Designing a minibinder against a Micromonospora DUF3168 protein

The surface this binder covers is made of an exposed beta strand and the face of a neighbouring helix, with methionine and aromatic side chains in the middle and charged ones around them. It belongs to a DUF3168 domain-containing protein from Micromonospora, and the binder is a miniprotein of 73 residues. All structures here, and all verdicts on whether a mutation strengthens, weakens or maintains binding, come from computation rather than measurement.

Target sequence: MMATSSIPAAIDYLVVTARALPGLPEGTVSDGFPVGVADPAFAIGIVPYDDGDTPNDVVHAQLGAQMEREYYDIPCEIAASAGGGEEAAKTARDQAFAIYDAFVTKIRADRTLGDALQSGAALVTGMRMDQTATPDEAGRGRVCSIKFVVRCENRF

Starting binder: SEEAVEELERQAREQLEEAEKKAKEKGSDDEEVEVTMTNPDTGETITLVAPFIKELEETIDDFFAQLRRLLRQ

A model of the two together, with the target as the first chain:
Amino acid sequence: MMATSSIPAAIDYLVVTARALPGLPEGTVSDGFPVGVADPAFAIGIVPYDDGDTPNDVVHAQLGAQMEREYYDIPCEIAASAGGGEEAAKTARDQAFAIYDAFVTKIRADRTLGDALQSGAALVTGMRMDQTATPDEAGRGRVCSIKFVVRCENRF
Amino acid sequence: SEEAVEELERQAREQLEEAEKKAKEKGSDDEEVEVTMTNPDTGETITLVAPFIKELEETIDDFFAQLRRLLRQ
Repeated sequence: MMATSSIPAAIDYLVVTARALPGLPEGTVSDGFPVGVADPAFAIGIVPYDDGDTPNDVVHAQLGAQMEREYYDIPCEIAASAGGGEEAAKTARDQAFAIYDAFVTKIRADRTLGDALQSGAALVTGMRMDQTATPDEAGRGRVCSIKFVVRCENRF
Repeated sequence: SEEAVEELERQAREQLEEAEKKAKEKGSDDEEVEVTMTNPDTGETITLVAPFIKELEETIDDFFAQLRRLLRQ
């Protein structure tokens, strides 16, 4: 009997883990595409990137005639904002980093993702931080986003 | 590893220095700037982007402070 992919269980673990992080406002974490506006926001799974060249789907790297292992990437994005110019840049950055740090700490403490990975491990990699200044209509000024990948290996 | 973190920081600071030089030659420091580091152990890249050179330096400082904290855990 061919084994079922670990991808759904891995994504479920990441979402549950992110939602359990202390101090996050309700509605911060989305499974896939966010359905509302949140600040901060933490999207896990499918994250649309509007630059045309960036993959934003889970990539399943290997399948065999008998499925023995999988390699895949789960793209994630954290975003935070703050008003007030230059000082707001650090505020937004600190907020995004705090979420990222707490999440990475959890993953490093449980690399099998709650045994979603039967024989294998996850690591957080591919980090890109973007900081943007936005028009000052309401005093809004700075957004920090942290994009990264949870790279998973699993053997059945 | 500590050695990989030191190499990442060397790469970031070198690119910051080049960005500062370009800004001085142009007479402008208000362009978006970035650094891209490659982890020598894994080959994976890390990119930090800031809208101004002044903020890029602070971003690099904050990133490496955080990365070293994570390494010690």

In the starting model, the binder's second strand pairs with the target's strand, while its second helix lies against the target's helix. Each round mutates the template, meaning the best design so far, and mutated residues always belong to the binder.

Round 1 changes Glu25 to Lys and Glu55 to Asp. Glu25, in the first helix, has no stable contact with the target. Glu55, in the second helix, forms a salt bridge with target Arg142 and sits near the like-charged target Glu86. Computed binding goes down, and the variant cannot be placed reliably on the target. Either the charge reversal or the shorter acid could be responsible, and neither is kept.

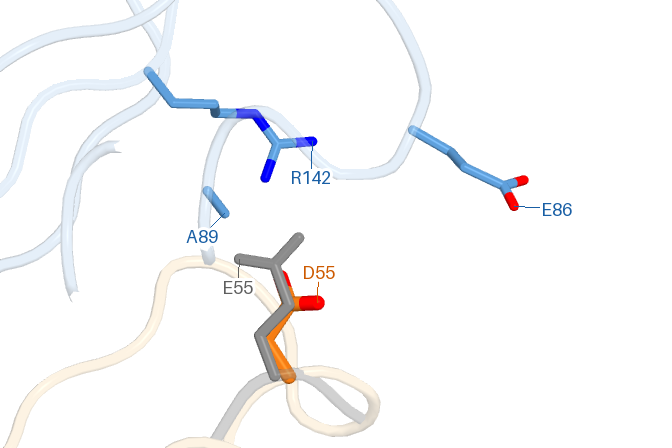
Glu55 to Asp, with the old side chain in gray, the new one in orange, and target Glu86, Ala89 and Arg142 in blue. These views use one predicted model apiece and draw its polar contacts as dashes; only those that persist from model to model count as bonds in the text.

Round 2 combines Val49 to Tyr with Asp62 to Glu. Val49, in the second strand, makes backbone hydrogen bonds with target Met129 and Gln131 and rests against target Asp130. Asp62, in the second helix, forms salt bridges with target Lys90 and Arg93. The pair is predicted to be severely damaging. No convincing bound arrangement emerges, so it is unclear which of the larger side chains is at fault.

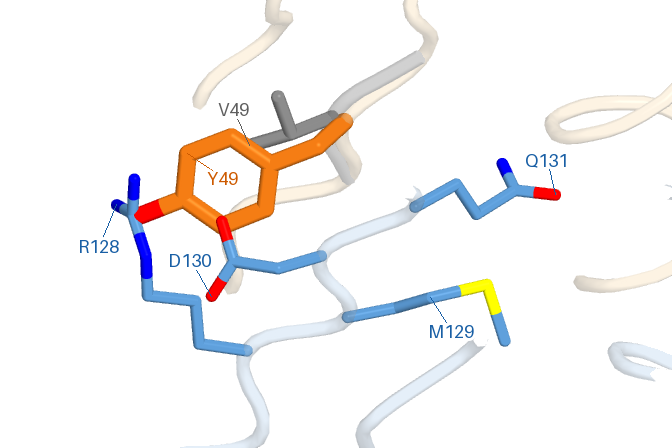
Val49 to Tyr, overlaid on the template's pose beside target Arg128, Met129, Asp130 and Gln131.

Round 3 tries Leu48 to Ile and Glu55 to Ala. Leu48 lies against target Met129 from the second strand, and Glu55 pairs with target Arg142. Predicted affinity is far lower, with no dependable pose to inspect. Alanine cannot make the salt bridge, and isoleucine's branch near the backbone may fit the methionine less well, but these effects cannot be separated.

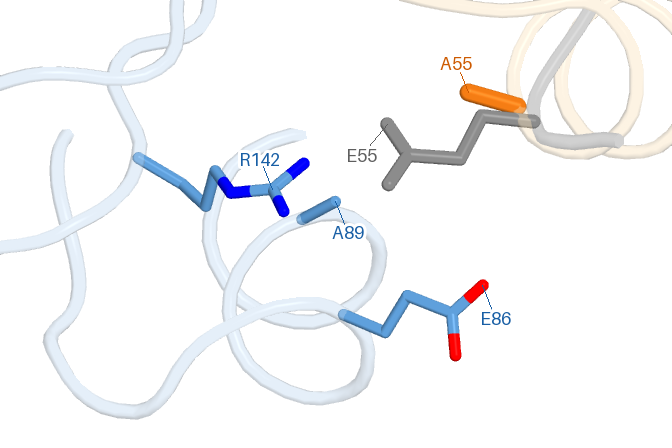
Glu55 to Ala, superimposed on the template's pose near target Glu86, Ala89 and Arg142.

Round 4 changes only Glu55 to Phe, replacing the partner of target Arg142 with an aromatic ring. Computed binding drops sharply, and the binder's placement is again uncertain. The likely reason is that a bulky, uncharged ring suits this charged patch poorly and gives up the pairing with arginine.

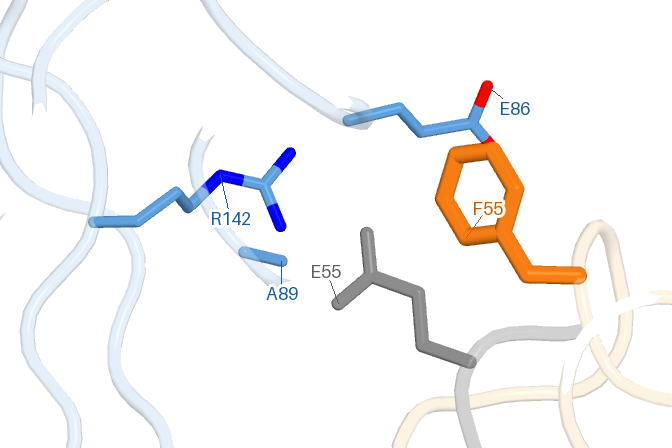
Glu55 to Phe, laid onto the template's pose with target Glu86, Ala89 and Arg142.

Round 5 makes Thr45 to Leu and Arg72 to Ala. Thr45, in the second strand, only grazes target Gly126 and Met127, and Arg72, late in the second helix, has no lasting contact. The modelled interface improves, and this variant becomes the template. Leu45 is just as peripheral and Ala72 finds no partner, but binder Phe52 now leans on target Arg142. The benefit may be indirect, and it belongs to the pair.

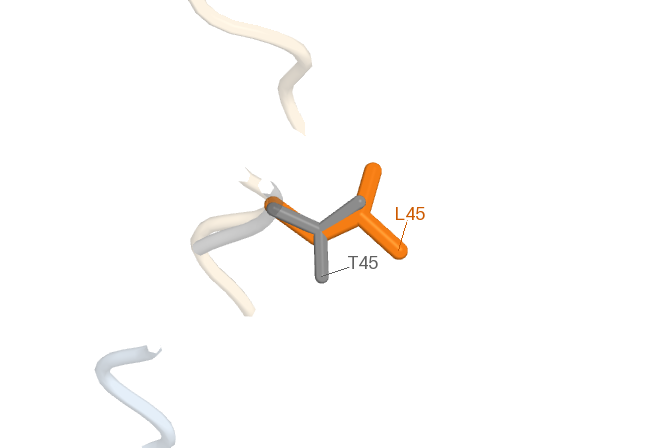
Thr45 to Leu, with no target residue near enough to be drawn.

Round 6 introduces Val35 to Ile in the first strand, Thr42 to Ser in a loop and Leu56 to Met in the second helix. None of the old residues engages the target steadily. The set is predicted to be advantageous and is carried forward. The new residues also stay off the target, while binder Glu44 trades its salt bridge with target Arg151 for packing against target Gly126 and a hydrogen bond to that residue's backbone. Small adjustments within the binder may have shifted how its strand sits.

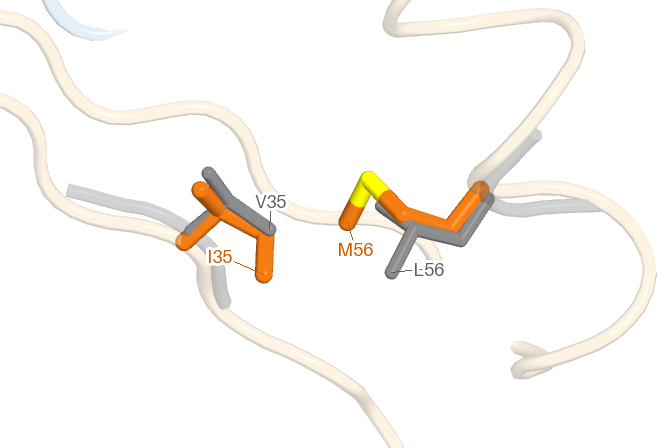
Val35 to Ile and Leu56 to Met, with no target residue within drawing range.

Round 7 changes Lys54 to Ala, at a second-helix position with no regular target partner. Predicted affinity falls a long way. Ala54 has no partner either, but binder Glu44 loses its hold on target Gly126, and binder Phe52 loses a contact it had with target Ala133. The lysine may support the local structure or charge balance of this acidic binder.

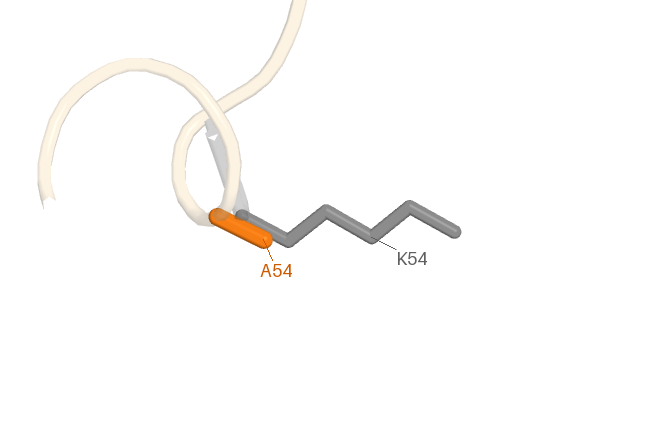
Lys54 to Ala, with no target residue close enough to show.

Round 8 takes Glu20 to Lys, reversing a first-helix charge that makes no steady contact with the target. The modelled interface deteriorates markedly. Lys20 stays off the target, the same Glu44 and Phe52 contacts disappear as in round 7, and binder Thr59 gains packing against target Arg93. The contacts do not explain how this position exerts so large an effect.

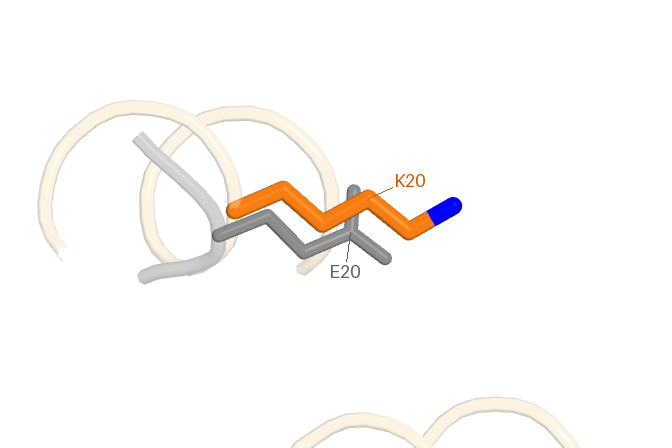
Glu20 to Lys, with no target residue near enough to appear.

Round 9 pairs Ala4 to Val in the first helix with Ala65 to Pro in the second. Neither alanine touches the target consistently. Computed binding goes up, and both mutations join the template. The new residues make no stable contact themselves, but binder Gln66 gains a hydrogen bond to target Asp94 and binder Thr59 settles against target Arg93. Meanwhile, Glu44 stops packing against target Gly126, and Phe52 leaves target Ala133 and Arg142. Proline usually disrupts a helix, so this is surprising. It might reposition the adjacent Gln66, though its role cannot be separated from that of Val4.

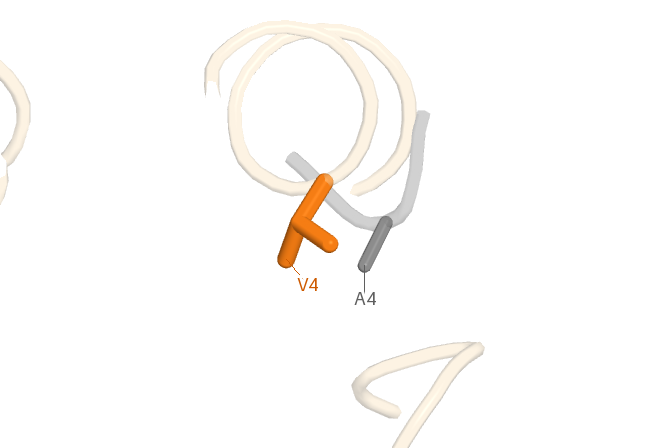
Ala4 to Val, with no target residue close enough to be drawn.

Round 10 changes Leu70 to Phe. From the second helix, the leucine nestles against target Tyr100, Asp101 and Val104. The mutation is predicted to be highly damaging. Phe70 keeps those neighbours and also reaches target Arg108, and binder Asp62 adds packing against target Arg93. Extra contact need not mean a better fit: the rigid ring may be too large or the wrong shape for this spot.

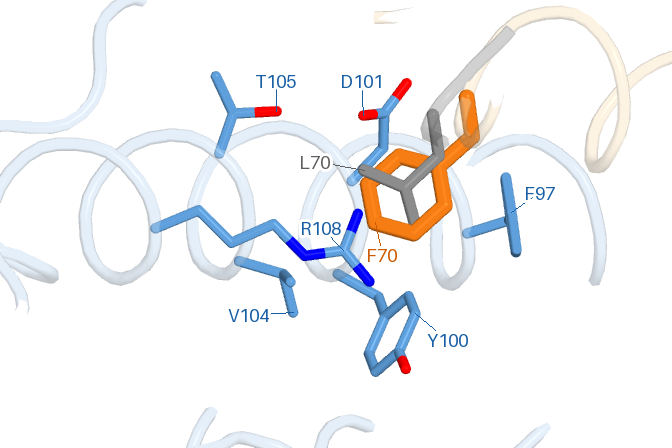
Leu70 to Phe among target Phe97, Tyr100, Asp101, Val104, Thr105 and Arg108.

Round 11 tests Glu17 to Arg, at another first-helix glutamate without a steady target contact. Predicted affinity is essentially unchanged, so the template stays. Arg17 does not engage the target either. Compared with round 8, this suggests that the cost of reversing a charge in this helix depends on the position or the replacement.

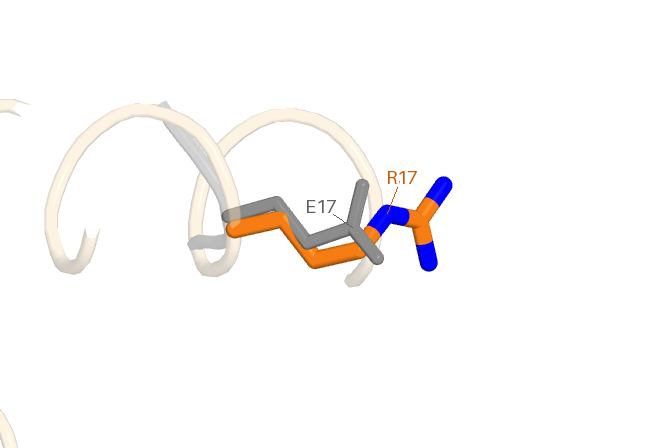
Glu17 to Arg, with no target residue in drawing range.

Round 12 combines Ala50 to Leu with Thr59 to Glu. Ala50, in the second strand, just brushes target Gln131. Thr59, in the second helix, hydrogen bonds to target Arg93 and Gln131 and packs against the arginine. Computed binding goes down steeply, and no trustworthy pose results. Both replacements are larger, so crowding around target Gln131 is a plausible cause.

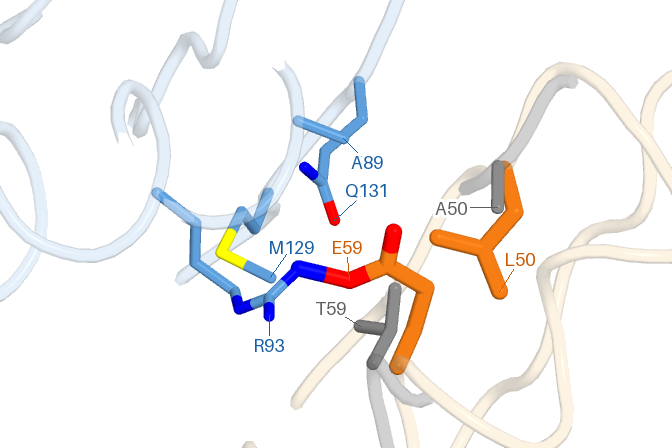
Thr59 to Glu and Ala50 to Leu, with target Ala89, Arg93, Met129 and Gln131.

Round 13 makes Glu55 to Asp alone, shortening the acid that pairs with target Arg142. It is predicted to be tolerated, with no clear gain, and is not adopted. Asp55 keeps the salt bridge, and binder Gln66 loses its hydrogen bond to target Asp94 at no evident cost. Taken with the Ala and Phe variants, this suggests that charge matters more than length at position 55. It also casts suspicion on Glu25 to Lys in round 1, although the template has changed since then.

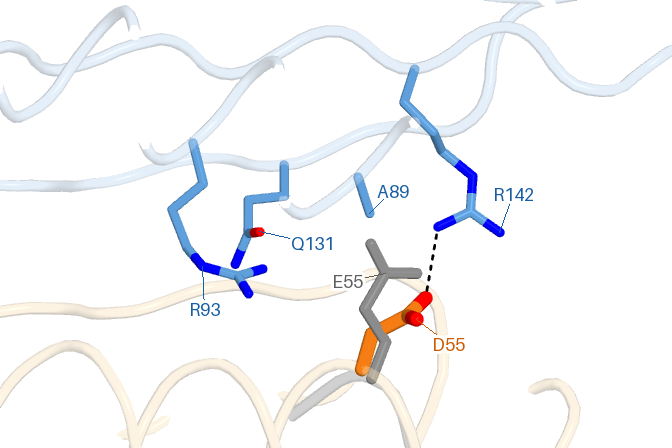
Glu55 to Asp beside target Ala89, Arg93, Gln131 and Arg142.

Round 14 groups Glu55 to Asp, Thr59 to Ser and Asp62 to Glu. On the target, Glu55 holds Arg142, Thr59 bonds to Arg93 and Gln131, and Asp62 bridges Lys90 and Arg93. The modelled interface deteriorates badly. Glu62 retains its salt bridges, but Asp55 now only skims target Arg142, Ser59 loses target Arg93, and binder Val49 loses a hydrogen bond from its backbone to target Gln131. Mutations that each look conservative appear, in combination, to upset the geometry of this polar network.

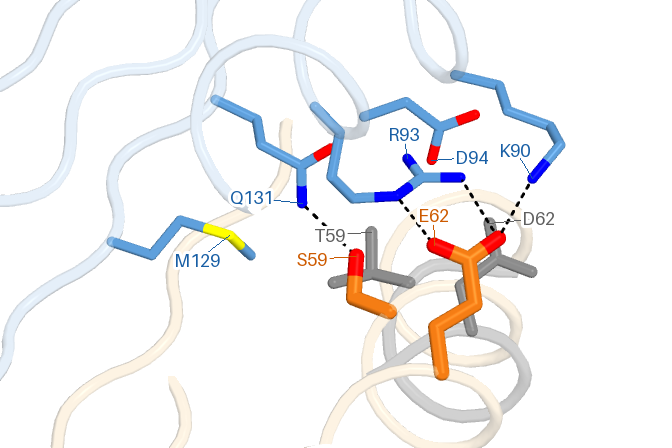
Asp62 to Glu and Thr59 to Ser, with target Lys90, Arg93, Asp94, Met129 and Gln131.

Round 15 tries Val49 to Asp and Asp62 to Leu. Val49 pairs with the target strand and touches its Asp130, while Asp62 engages target Lys90 and Arg93. Predicted affinity is much lower, and the complex cannot be modelled with confidence. Chemistry offers a possible reason for each mutation: Asp49 would put a poor strand former beside a like charge, and Leu62 cannot form salt bridges.

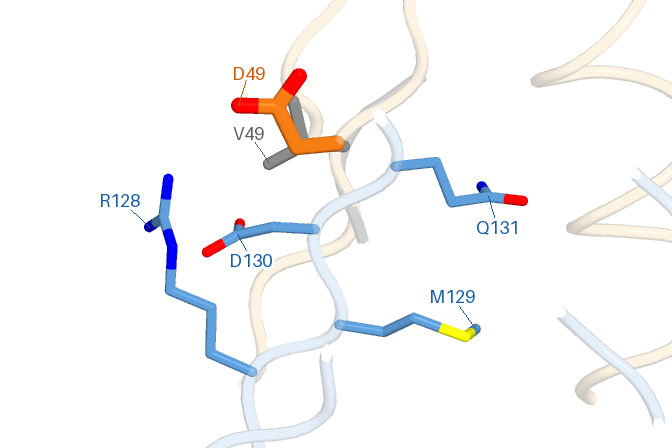
Val49 to Asp near target Arg128, Met129, Asp130 and Gln131.

Round 16 makes Val49 to Tyr, Gln66 to Glu and Gln73 to Tyr. Val49 sits against target Asp130, and Gln66 bonds to target Asp94 while lying on target Phe97. Gln73, at the binder's C terminus, hydrogen bonds to target Thr105 and, through its backbone, to target Arg108. Together they are predicted to be very damaging. Tyr49 preserves the strand pairing, so tyrosine can at least be accommodated there. Glu66 stays on Phe97 but loses its hydrogen bond and lies near the negative target Asp101, and Tyr73 has no stable contact. Repulsion and the detached terminus may outweigh a new salt bridge from binder Arg69 to target Asp101.

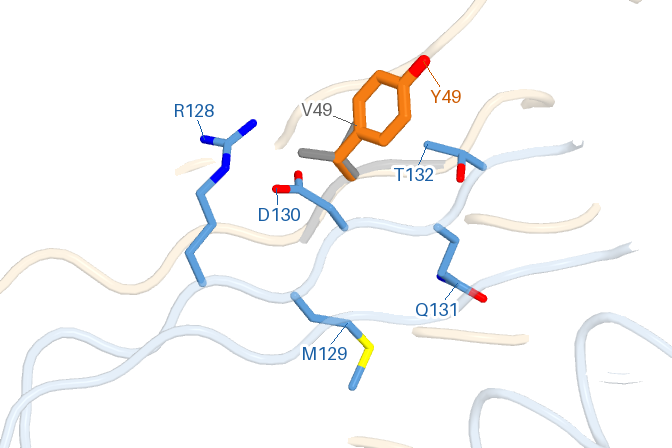
Val49 to Tyr alongside target Arg128, Met129, Asp130, Gln131 and Thr132.

Round 17 brings Leu45 to Glu, Val49 to Ile and Gln66 to Gly. Leu45 lightly touches target Gly126 and Met127, Val49 pairs with the target strand, and Gln66 contacts target Asp94 and Phe97. Computed binding falls heavily. Glu45 remains marginal, and Ile49 keeps the pairing while adding contact with target Arg128, but Gly66 hardly reaches Phe97. Glycine is a reasonable suspect, since it removes packing and tends to destabilize helices, but it is not tested alone.

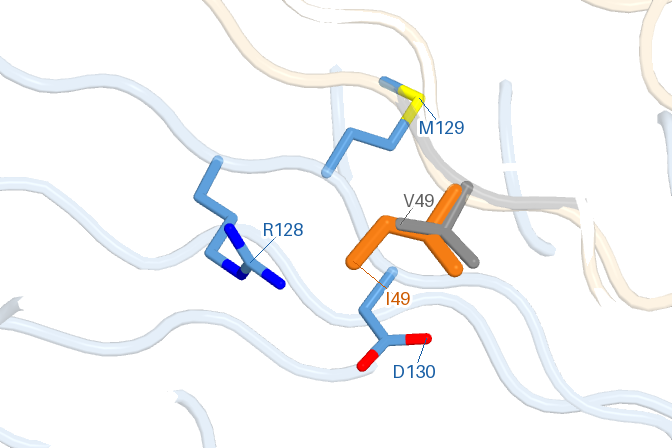
Val49 to Ile with target Arg128, Met129 and Asp130.

Round 18 changes Pro51 to Gln, Leu70 to Tyr and Gln73 to Asn. Pro51, in the loop after the second strand, rests on target Gln131. Leu70 contacts target Tyr100, Asp101 and Val104, and Gln73 bonds to target Thr105 and Arg108. The modelled interface deteriorates greatly. Gln51 moves on to target Thr132 and the backbone of Ala133, Tyr70 keeps Val104 but exchanges Tyr100 and Asp101 for Arg108, and Asn73 holds nothing steadily. Binder Glu44 and Gln66 also lose their contacts with target Thr125 and Asp94, respectively. The result fits the idea from round 10 that a ring suits position 70 poorly, though the other mutations may contribute.

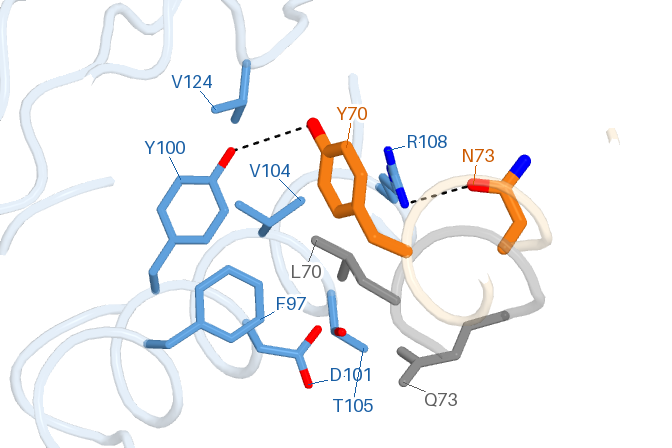
Leu70 to Tyr and Gln73 to Asn, with target residues including Tyr100, Asp101, Val104, Thr105 and Arg108.

Round 19 changes Gln73 to Lys, at the terminal residue that hydrogen bonds to target Thr105 and Arg108. Predicted affinity is higher, and the mutation is kept. In place of those hydrogen bonds, Lys73 forms a salt bridge with target Asp101 and lies against Thr105. Its long, positively charged side chain probably helps by reaching an acid that the glutamine left unpaired.

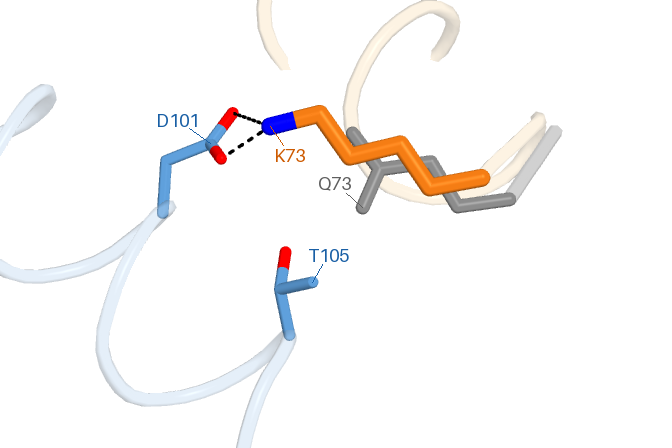
Gln73 to Lys with target Asp101 and Thr105.

The round 19 variant is the best design overall, with a confidently modelled interface and far better computed binding than the start. It carries Ala4 to Val, Val35 to Ile, Thr42 to Ser, Thr45 to Leu, Leu56 to Met, Ala65 to Pro, Arg72 to Ala and Gln73 to Lys.

Final binder: SEEVVEELERQAREQLEEAEKKAKEKGSDDEEVEITMTNPDSGELITLVAPFIKEMEETIDDFFPQLRRLLAK

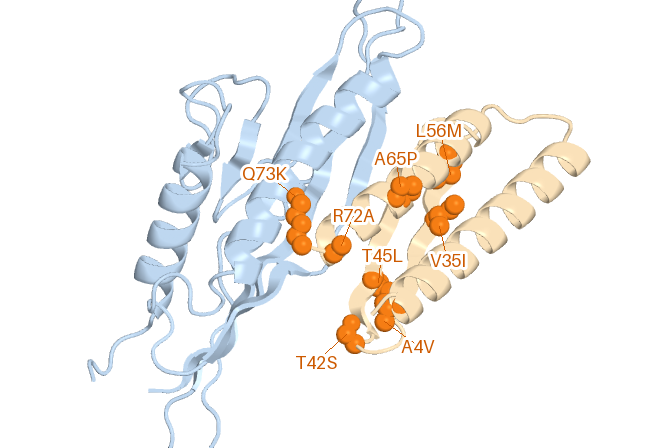
The final complex, with the target in pale blue, the binder in pale orange and side chains that differ from the start as orange spheres.

Against this target, the predictions favor a binder strand whose backbone, at Thr47 and Val49, pairs with target Met127, Met129 and Gln131. Valine remains the safest choice at 49, although its replacements appear only in combinations. Hydrophobic packing comes from binder Leu48 on target Met129, Pro51 on target Gln131, Phe63 on target Phe97 and Met127, and Leu70 on target Tyr100 and Val104. Position 70 appears to prefer leucine to an aromatic ring.

Around that core, the favored design complements the target's charges. It has Glu or Asp at 55 for target Arg142, Asp62 for target Lys90 and Arg93, and Lys73 for target Asp101, while binder Glu34 and Glu44 pair with target Arg128 and Arg151. Neutral polar side chains suit positions 59 and 66, where threonine and glutamine combine hydrogen bonding with packing.

The predictions argue against a ring at 55 or 70 and, less directly, against losing the acid at 62, placing an acid at 49, enlarging 50 and 59 together, or putting Glu or Gly at 66. They also favor keeping binder Glu20 and Lys54. Most of the retained mutations make no steady contact with the target, so positions outside the interface deserve as much care as those within it.